# Fitting a minibinder to a Bro-N domain-containing protein

The surface this binder covers is mostly one helical stretch of the target, where leucines, isoleucines and a valine lie among charged side chains, together with a neighbouring loop. The target is a Bro-N domain-containing protein from Bacteroidaceae, and the 83-residue minibinder meets it mainly through its second and third helices.

Target sequence: MYEQKQKVVNHPLFGEIQVSQGEKGNTLYRAATVAERIGISDYKSYVGKTIKSYSIKIPKVNGLGYTTKMPIKFVDEDGIRSMLLIVCEQKIHRAMKDYKTQLTKL

Starting binder: QKESKEEVMKKVRKKIRKLAEKKRPAVKKPSKKGRRKILKDLLSEALAIIYEAAIQNGVFSIEAILDYVVAYFKIYFKRLRKQ

This is the structural model for those sequences.
Amino acid sequence: MYEQKQKVVNHPLFGEIQVSQGEKGNTLYRAATVAERIGISDYKSYVGKTIKSYSIKIPKVNGLGYTTKMPIKFVDEDGIRSMLLIVCEQKIHRAMKDYKTQLTKL
Amino acid sequence: QKESKEEVMKKVRKKIRKLAEKKRPAVKKPSKKGRRKILKDLLSEALAIIYEAAIQNGVFSIEAILDYVVAYFKIYFKRLRKQ
């Protein structure tokens, strides 16, 4: 049984990435791939919670040889920016000891 | 080929500098939730500029985007200390 062929595009930032089409004709990007390329180790704690996700059922052959449809999470461009923002906040937090002290001055 | 990588980076740096120098309303005692929102809004503004440039021109890596956003934050901190 074939692995389903997901459409793949060459994104300016991510290179080859699995995509799907949203209801408005907009491009959706596979959340796991975005997370891998951005460097988010626990993207599931964000995607589908604070970041809007789109679950698309993709046929997959399981370990018993049966084909099942598994929900695969995708994000839109706003979701990508939100995921990048998460990493920016983490990077700032690690790089600047007085980050929270500076926030009190706002 | 529209713009060189150097020209795109100059434009992005100029936009980020203007954003970092932008006057903002004084907030004497923001709540803890309010301070977090202010930070997220600032970072989101810088990220939108850098992300858009990367999509349109294809001249940035993810690491470069993150580095520019961190640099913006450092510039903002410098300005905050002088106020």

Every structure and outcome here is computed, with no assay behind it. All mutations are in the binder, and each trial is built on, and compared with, the working design, the best one so far.

## The central helical face

Trial 1. Introduce L66I and what you get is an improvement in predicted binding. On helix 3, the binder's Leu66 lies against target Val87, Cys88 and Lys91; isoleucine keeps these and adds Leu84. Its branched shape probably fits this hydrophobic patch better, even though binder Ala54 loses target Leu13. The mutation enters the working design.

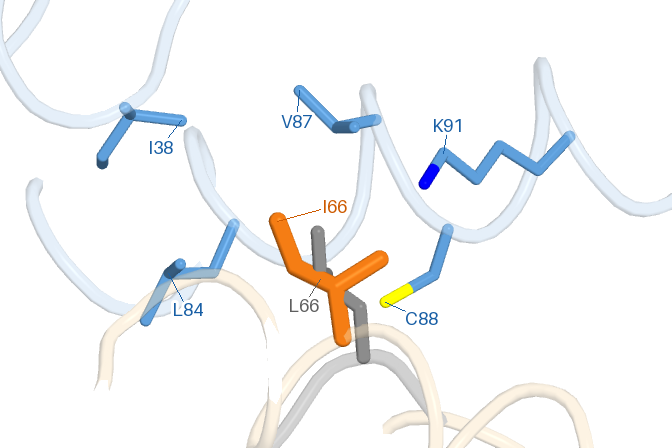
L66I beside target Leu84, Val87, Cys88 and Lys91, with the old side chain gray, the new one orange and target residues blue. These views use one predicted model apiece and draw its polar contacts as dashes; the discussion ignores those that don't recur across predictions.

Trial 2. With L43K, V70T and I75G present, the binder's modelled grip holds about steady. On helix 2, Lys43 keeps target Glu89, a suitable partner for a positive charge, but gives up the leucine's contacts with Leu85 and Ile92. Binder Thr70 adds target Lys91 to the valine's Ile92, and position 75 stays out of the interface. None is kept.

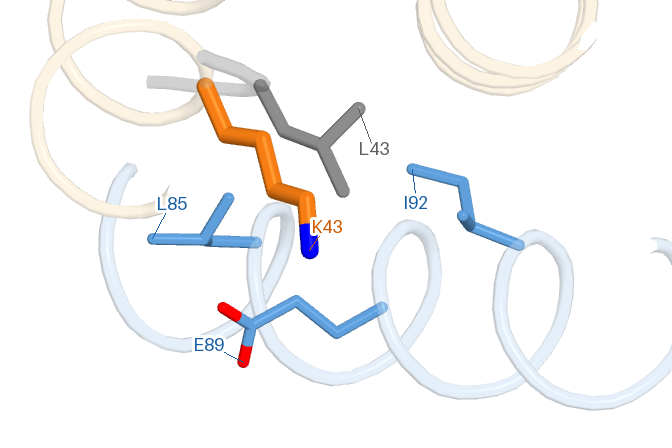
L43K with target Leu85, Glu89 and Ile92.

## Between the loop and the helix

Trial 3. The A26N, Y51E, R81V form is predicted to perform far worse than the working design. The binder's Tyr51, on helix 2, rests its ring against target Leu13, Ile80, Arg81 and Leu84 and hydrogen-bonds to Glu77. Glutamate only grazes target Pro12. Binder loop position 26 loses a faint touch on target Leu106, which Val81 picks up. Replacing the ring with an acid near an acidic partner is the likeliest cause, though not isolated. The set is dropped.

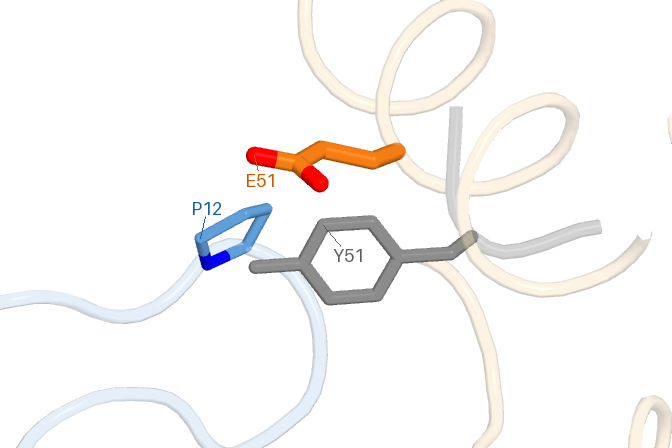
Y51E near target Pro12, with the old binder laid onto the new pose.

## The target's C-terminal stretch

Trial 4. Our model estimates that R35I, I55V and F77E together boost binding. Binder position 35 lets go of target Leu103 and Thr104, and position 55 loses Pro12 but keeps Leu13. Binder Glu77 meets target Tyr99, where phenylalanine met Met96 and Gln102. These changes are mostly losses and do not explain the gain. All three are carried forward.

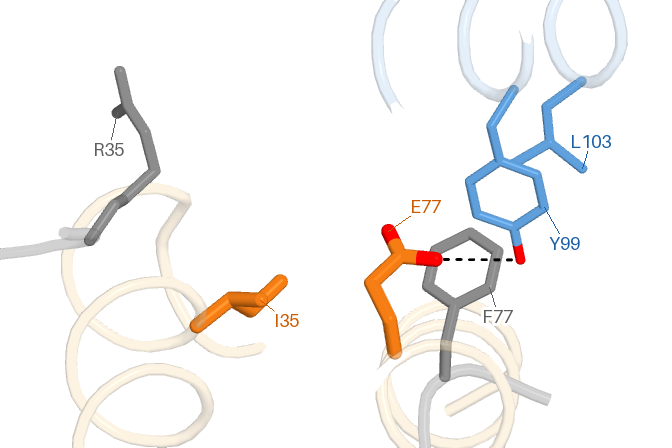
F77E and R35I near target Tyr99 and Leu103, with the old binder laid onto the new pose.

## Along the binder's third helix

Trial 5. Introduce S44E, V70N and K74T and predicted binding declines steeply. The binder's Val70 sits against target Cys88, Lys91 and Ile92, whereas asparagine keeps only Ile92. Binder Glu44 leans more firmly on target Leu85 than serine did, position 74 trades a glancing contact with Ala95 for one with Leu103, and the pose shifts. Asparagine, polar and a poor helix former, may suit this spot badly. The set is dropped.

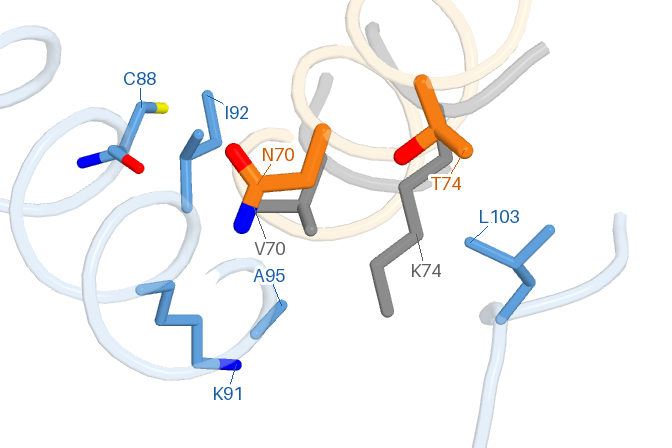
V70N and K74T with target Cys88, Lys91, Ile92, Ala95 and Leu103.

Trial 6. Provided I62V, V70T and K74V are present, the modelled hold tightens. Binder Val62 keeps target Leu13, Phe14 and Ile38, shedding Arg37. Thr70 keeps target Lys91 and Ile92 but not Cys88, and Val74 reaches Ile92, where lysine only skimmed Ala95.

Elsewhere, binder Tyr51 exchanges target Leu84 for a hydrogen bond to His11, and binder Leu47 gains target Cys88, although binder Asp67 loses its salt bridge to target Lys91. Compact side chains may let the helices settle better, but no single mutation can take the credit. All three join the working design.

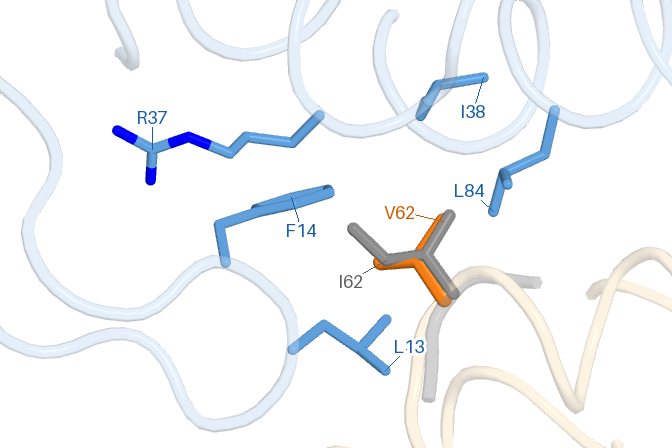
I62V among target Leu13, Phe14, Arg37, Ile38 and Leu84.

## The hydrophobic middle of the interface

Trial 7. The Y51R, I65L, K78Y form is predicted to fare far worse than the working design. Binder Arg51 makes a salt bridge with target Glu77 but loses the tyrosine's contacts with His11, Leu13, Ile80 and Arg81. Position 65 moves from target Leu13 to Leu84, position 78 adds Leu103 to Met96 and Tyr99, and the pose shifts. Charge pairing seems a poor substitute for a well-seated ring. Nothing is kept.

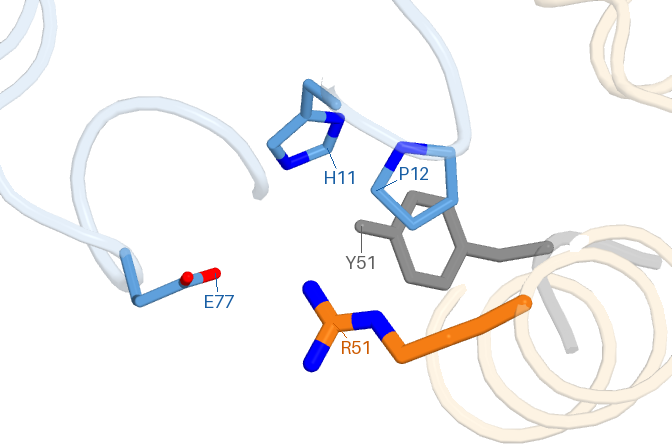
Y51R with target His11, Pro12 and Glu77, the old binder laid onto the new pose.

Trial 8. Our model estimates that K40N, L43F and I65Y greatly diminish binding. In the working design, binder Lys40 touches target Leu85, Leu43 touches Leu85, Glu89 and Ile92, and Ile65 touches Leu13. The variant cannot be placed reliably, so its contacts are unknown. The added aromatic rings may crowd the interface. The set is discarded.

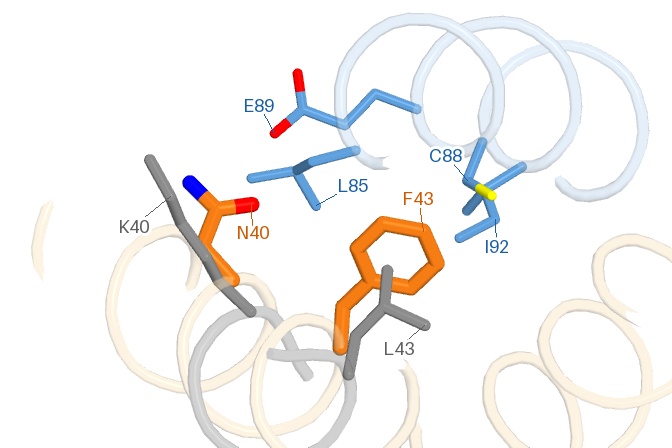
L43F and K40N with target Leu85, Cys88, Glu89 and Ile92.

Trial 9. Introduce L47F, I65Q and R81Q and you get a decline in predicted binding. At binder position 47, phenylalanine keeps target Leu84 and Cys88 but loses Leu85. Gln65 leaves target Leu13, and Gln81 only brushes Met96 and Lys100, where arginine lay against Lys100. Binder Tyr51 also loses its hydrogen bond to target His11. Poorer hydrophobic fit plausibly outweighs some new contacts with the target loop, and the set is dropped.

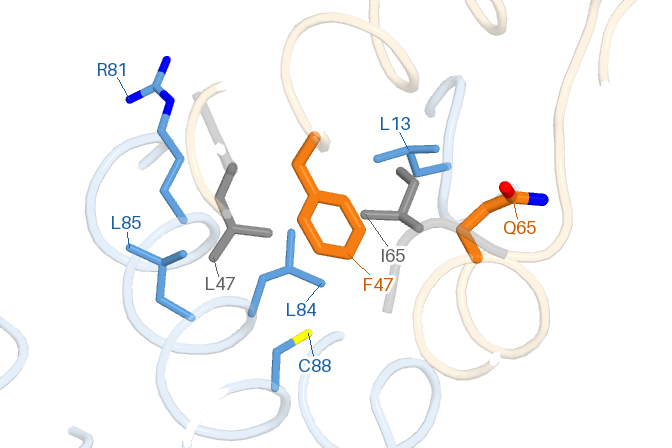
L47F and I65Q with target Leu13, Arg81, Leu84, Leu85 and Cys88.

## The charged rim

Trial 10. With I35R, L43K and F60M present, the modelled hold stays much the same. Binder Lys43 loses target Leu85 but keeps Ile92 and forms a salt bridge with Glu89, perhaps an even trade. Position 35 remains clear of the target, and loop residue Met60 just touches target Leu13, much as phenylalanine did. None is kept.

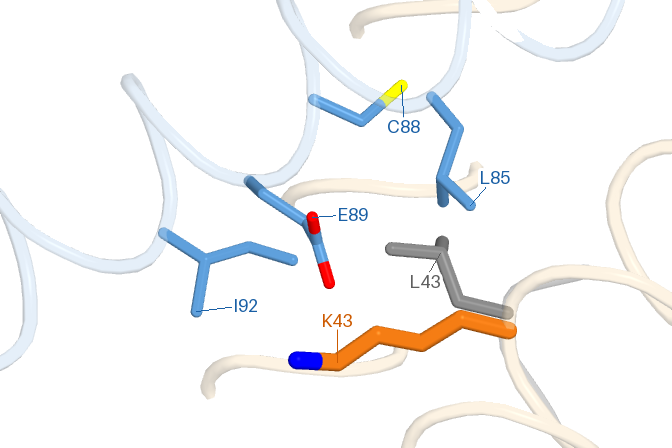
L43K with target Leu85, Cys88, Glu89 and Ile92.

Trial 11. The G34K, A48S, R81E form is predicted to perform on a par with the working design. Binder Glu81 replaces a like-charge encounter with target Lys100 by a salt bridge. Position 34 stays off the target, and Ser48, like alanine, only grazes target Arg81. The working design is unchanged.

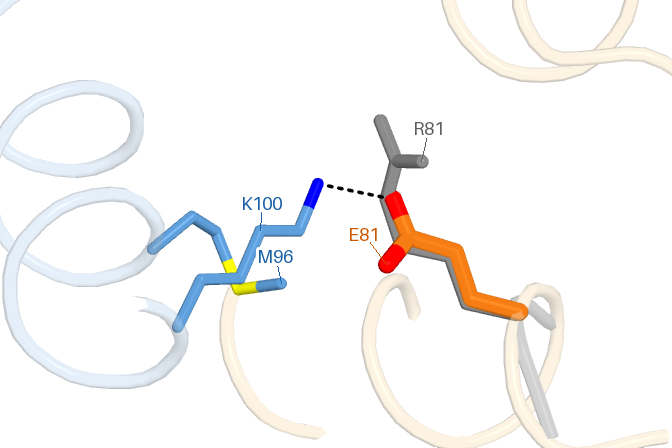
R81E beside target Met96 and Lys100.

Trial 12. Our model estimates that R81E alone leaves binding essentially unchanged. The salt bridge to target Lys100 forms again, so even in isolation, turning repulsion into attraction buys nothing evident. This pair, near the binder's end, is probably well screened by water. The mutation is not kept.

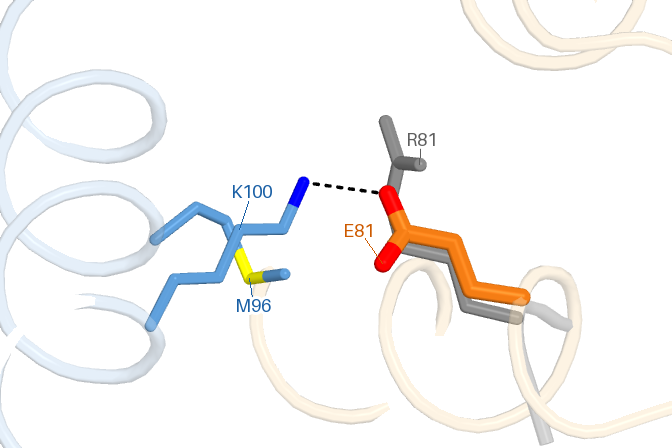
R81E alone, with target Met96 and Lys100.

## Along the binder's second helix

Trial 13. Introduce L43F, L47N and Y51V and predicted binding falls sharply. These binder positions occupy successive helical turns, covering the target from Ile92 through Leu84 and Leu85 to His11. No dependable pose emerges, probably because the row gains bulk at one end, polarity in the middle and a gap at the other end. The set is dropped.

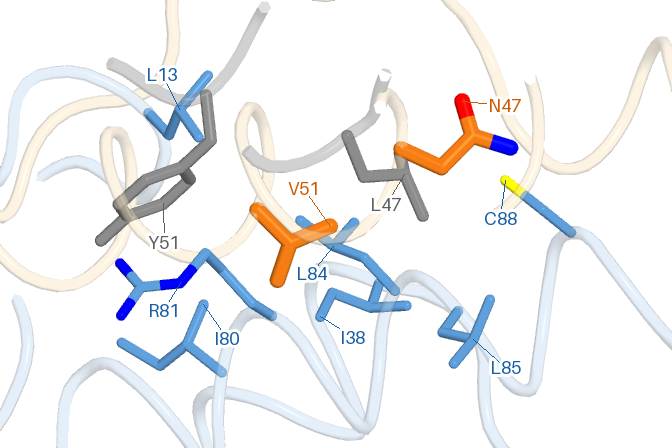
Y51V and L47N near target Leu13, Ile80, Arg81, Leu84, Leu85 and Cys88, with the variant laid onto the earlier design's pose.

Trial 14. With K37R present, the modelled grip holds level. Neither side chain engages the target steadily, and the charge is conserved. Binder Val74 picks up target Ala95 without evident benefit, and the mutation is not kept.

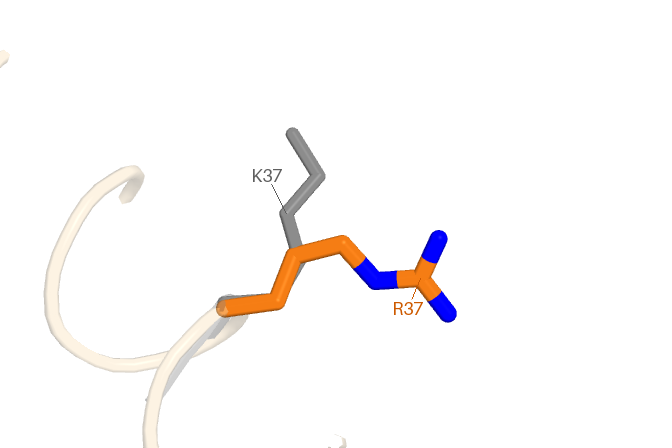
K37R, with no target residue close enough to be drawn.

Trial 15. The K40H, Y51Q, V62D form is predicted to do far worse than the working design. The binder cannot be positioned with confidence. Likely reasons are that Gln51 lacks the ring and that Asp62 puts a charge where valine met target Leu13, Phe14 and Ile38. The effect of altering the Lys40 contact with target Leu85 cannot be separated out. None is kept.

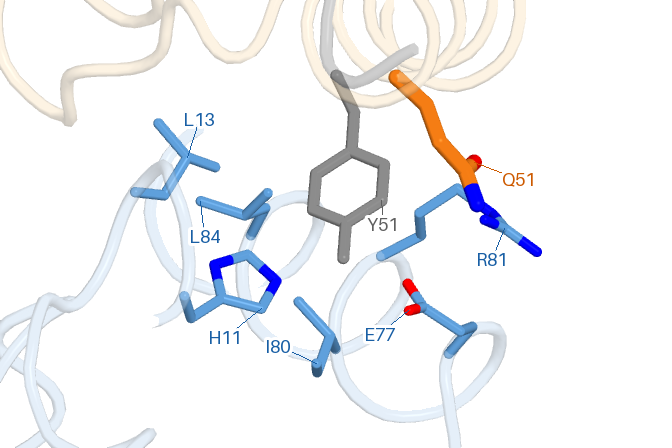
Y51Q near target His11, Leu13, Glu77, Ile80, Arg81 and Leu84, with the variant laid onto the earlier design's pose.

Trial 16. Our model estimates that L47G greatly diminishes binding. The binder's Leu47 covers target Leu84, Leu85 and Cys88, and glycine reaches none of them. Here the loss belongs to one mutation, which presumably leaves a cavity and may also loosen the helix. Leucine stays.

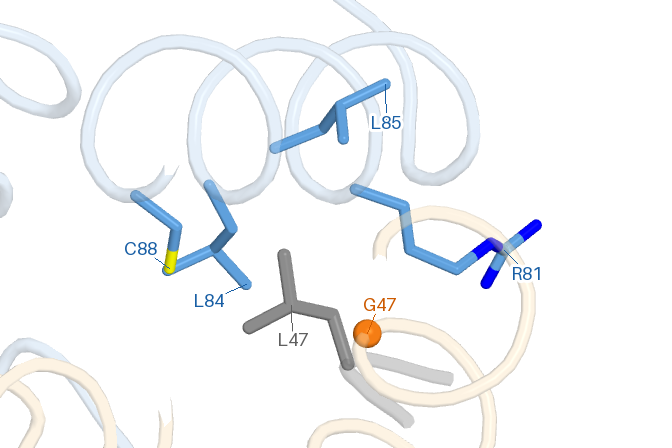
L47G with target Arg81, Leu84, Leu85 and Cys88.

## Across both interface helices

Trial 17. Introduce V62I, I66L and K78L and what you get is weaker predicted binding. Binder Ile62 and Leu78 keep the same target partners as valine and lysine. Leu66, however, retains target Val87 and Lys91 while losing Leu84 and Cys88, which fits the preference for isoleucine isolated in trial 1. The set is dropped.

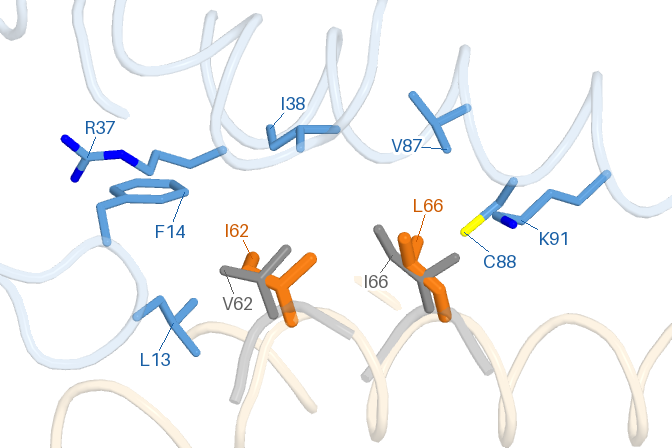
I66L and V62I with target Leu13, Phe14, Ile38, Val87, Cys88 and Lys91.

Trial 18. With Y51N, T70A and K82S present, the modelled hold loosens drastically. No trustworthy pose is found. Binder Asn51 is probably too short to span target His11 and Glu77 as tyrosine does, and Ala70 offers less to target Lys91 and Ile92. Binder Lys82 had only a slight contact with target Tyr99 to lose. Nothing is kept.

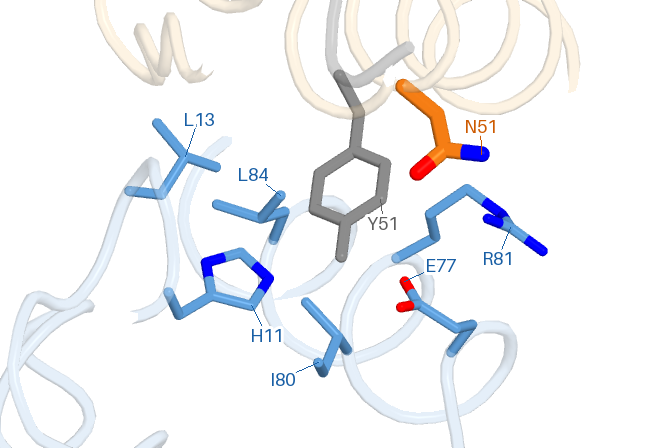
Y51N near target His11, Leu13, Glu77, Ile80, Arg81 and Leu84, with the variant laid onto the earlier design's pose.

## What this surface asks of a binder

The best design comes from trial 6 and carries R35I, I55V, I62V, L66I, V70T, K74V and F77E. It is predicted to bind far better than the start, with a confidently modelled interface.

Final binder: QKESKEEVMKKVRKKIRKLAEKKRPAVKKPSKKGIRKILKDLLSEALAIIYEAAVQNGVFSVEAIIDYVTAYFVIYEKRLRKQ

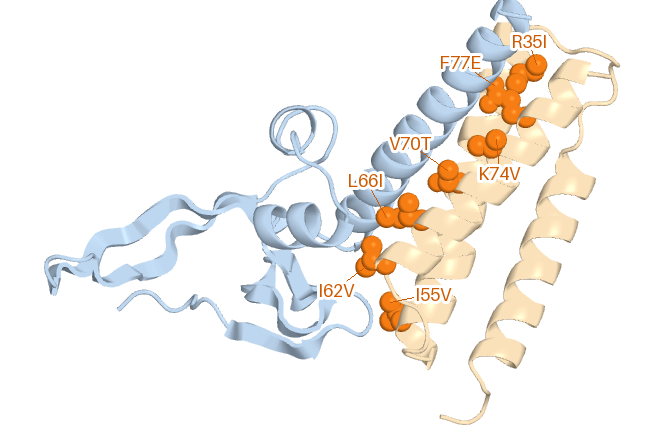
The final complex, with the target pale blue, the binder pale orange and side chains that differ from the start as orange spheres.

The predictions favor an aliphatic centre, with binder Leu47 and Ile66 covering the target patch around Leu84 and Cys88; both choices are supported by single mutations. They also favor tyrosine at binder position 51, hydrogen-bonded to target His11 and Glu77 with its ring against Leu13, Ile80 and Arg81. Every variant lacking it does far worse, although each carries other mutations too.

Around this centre, the models favor compact, branched side chains: binder Val62 and Ile65 at target Leu13, and Thr70 and Val74 at target Ile92. The rim is more permissive. Lysine is tolerated at binder position 43, and salt bridges to target Glu89 or Lys100 bring no evident predicted gain.

Avoid emptying binder position 47 or replacing Tyr51. On evidence from combined mutations only, also avoid aromatic bulk at binder positions 43, 47 and 65, an acid at 62, and asparagine at 47 or 70.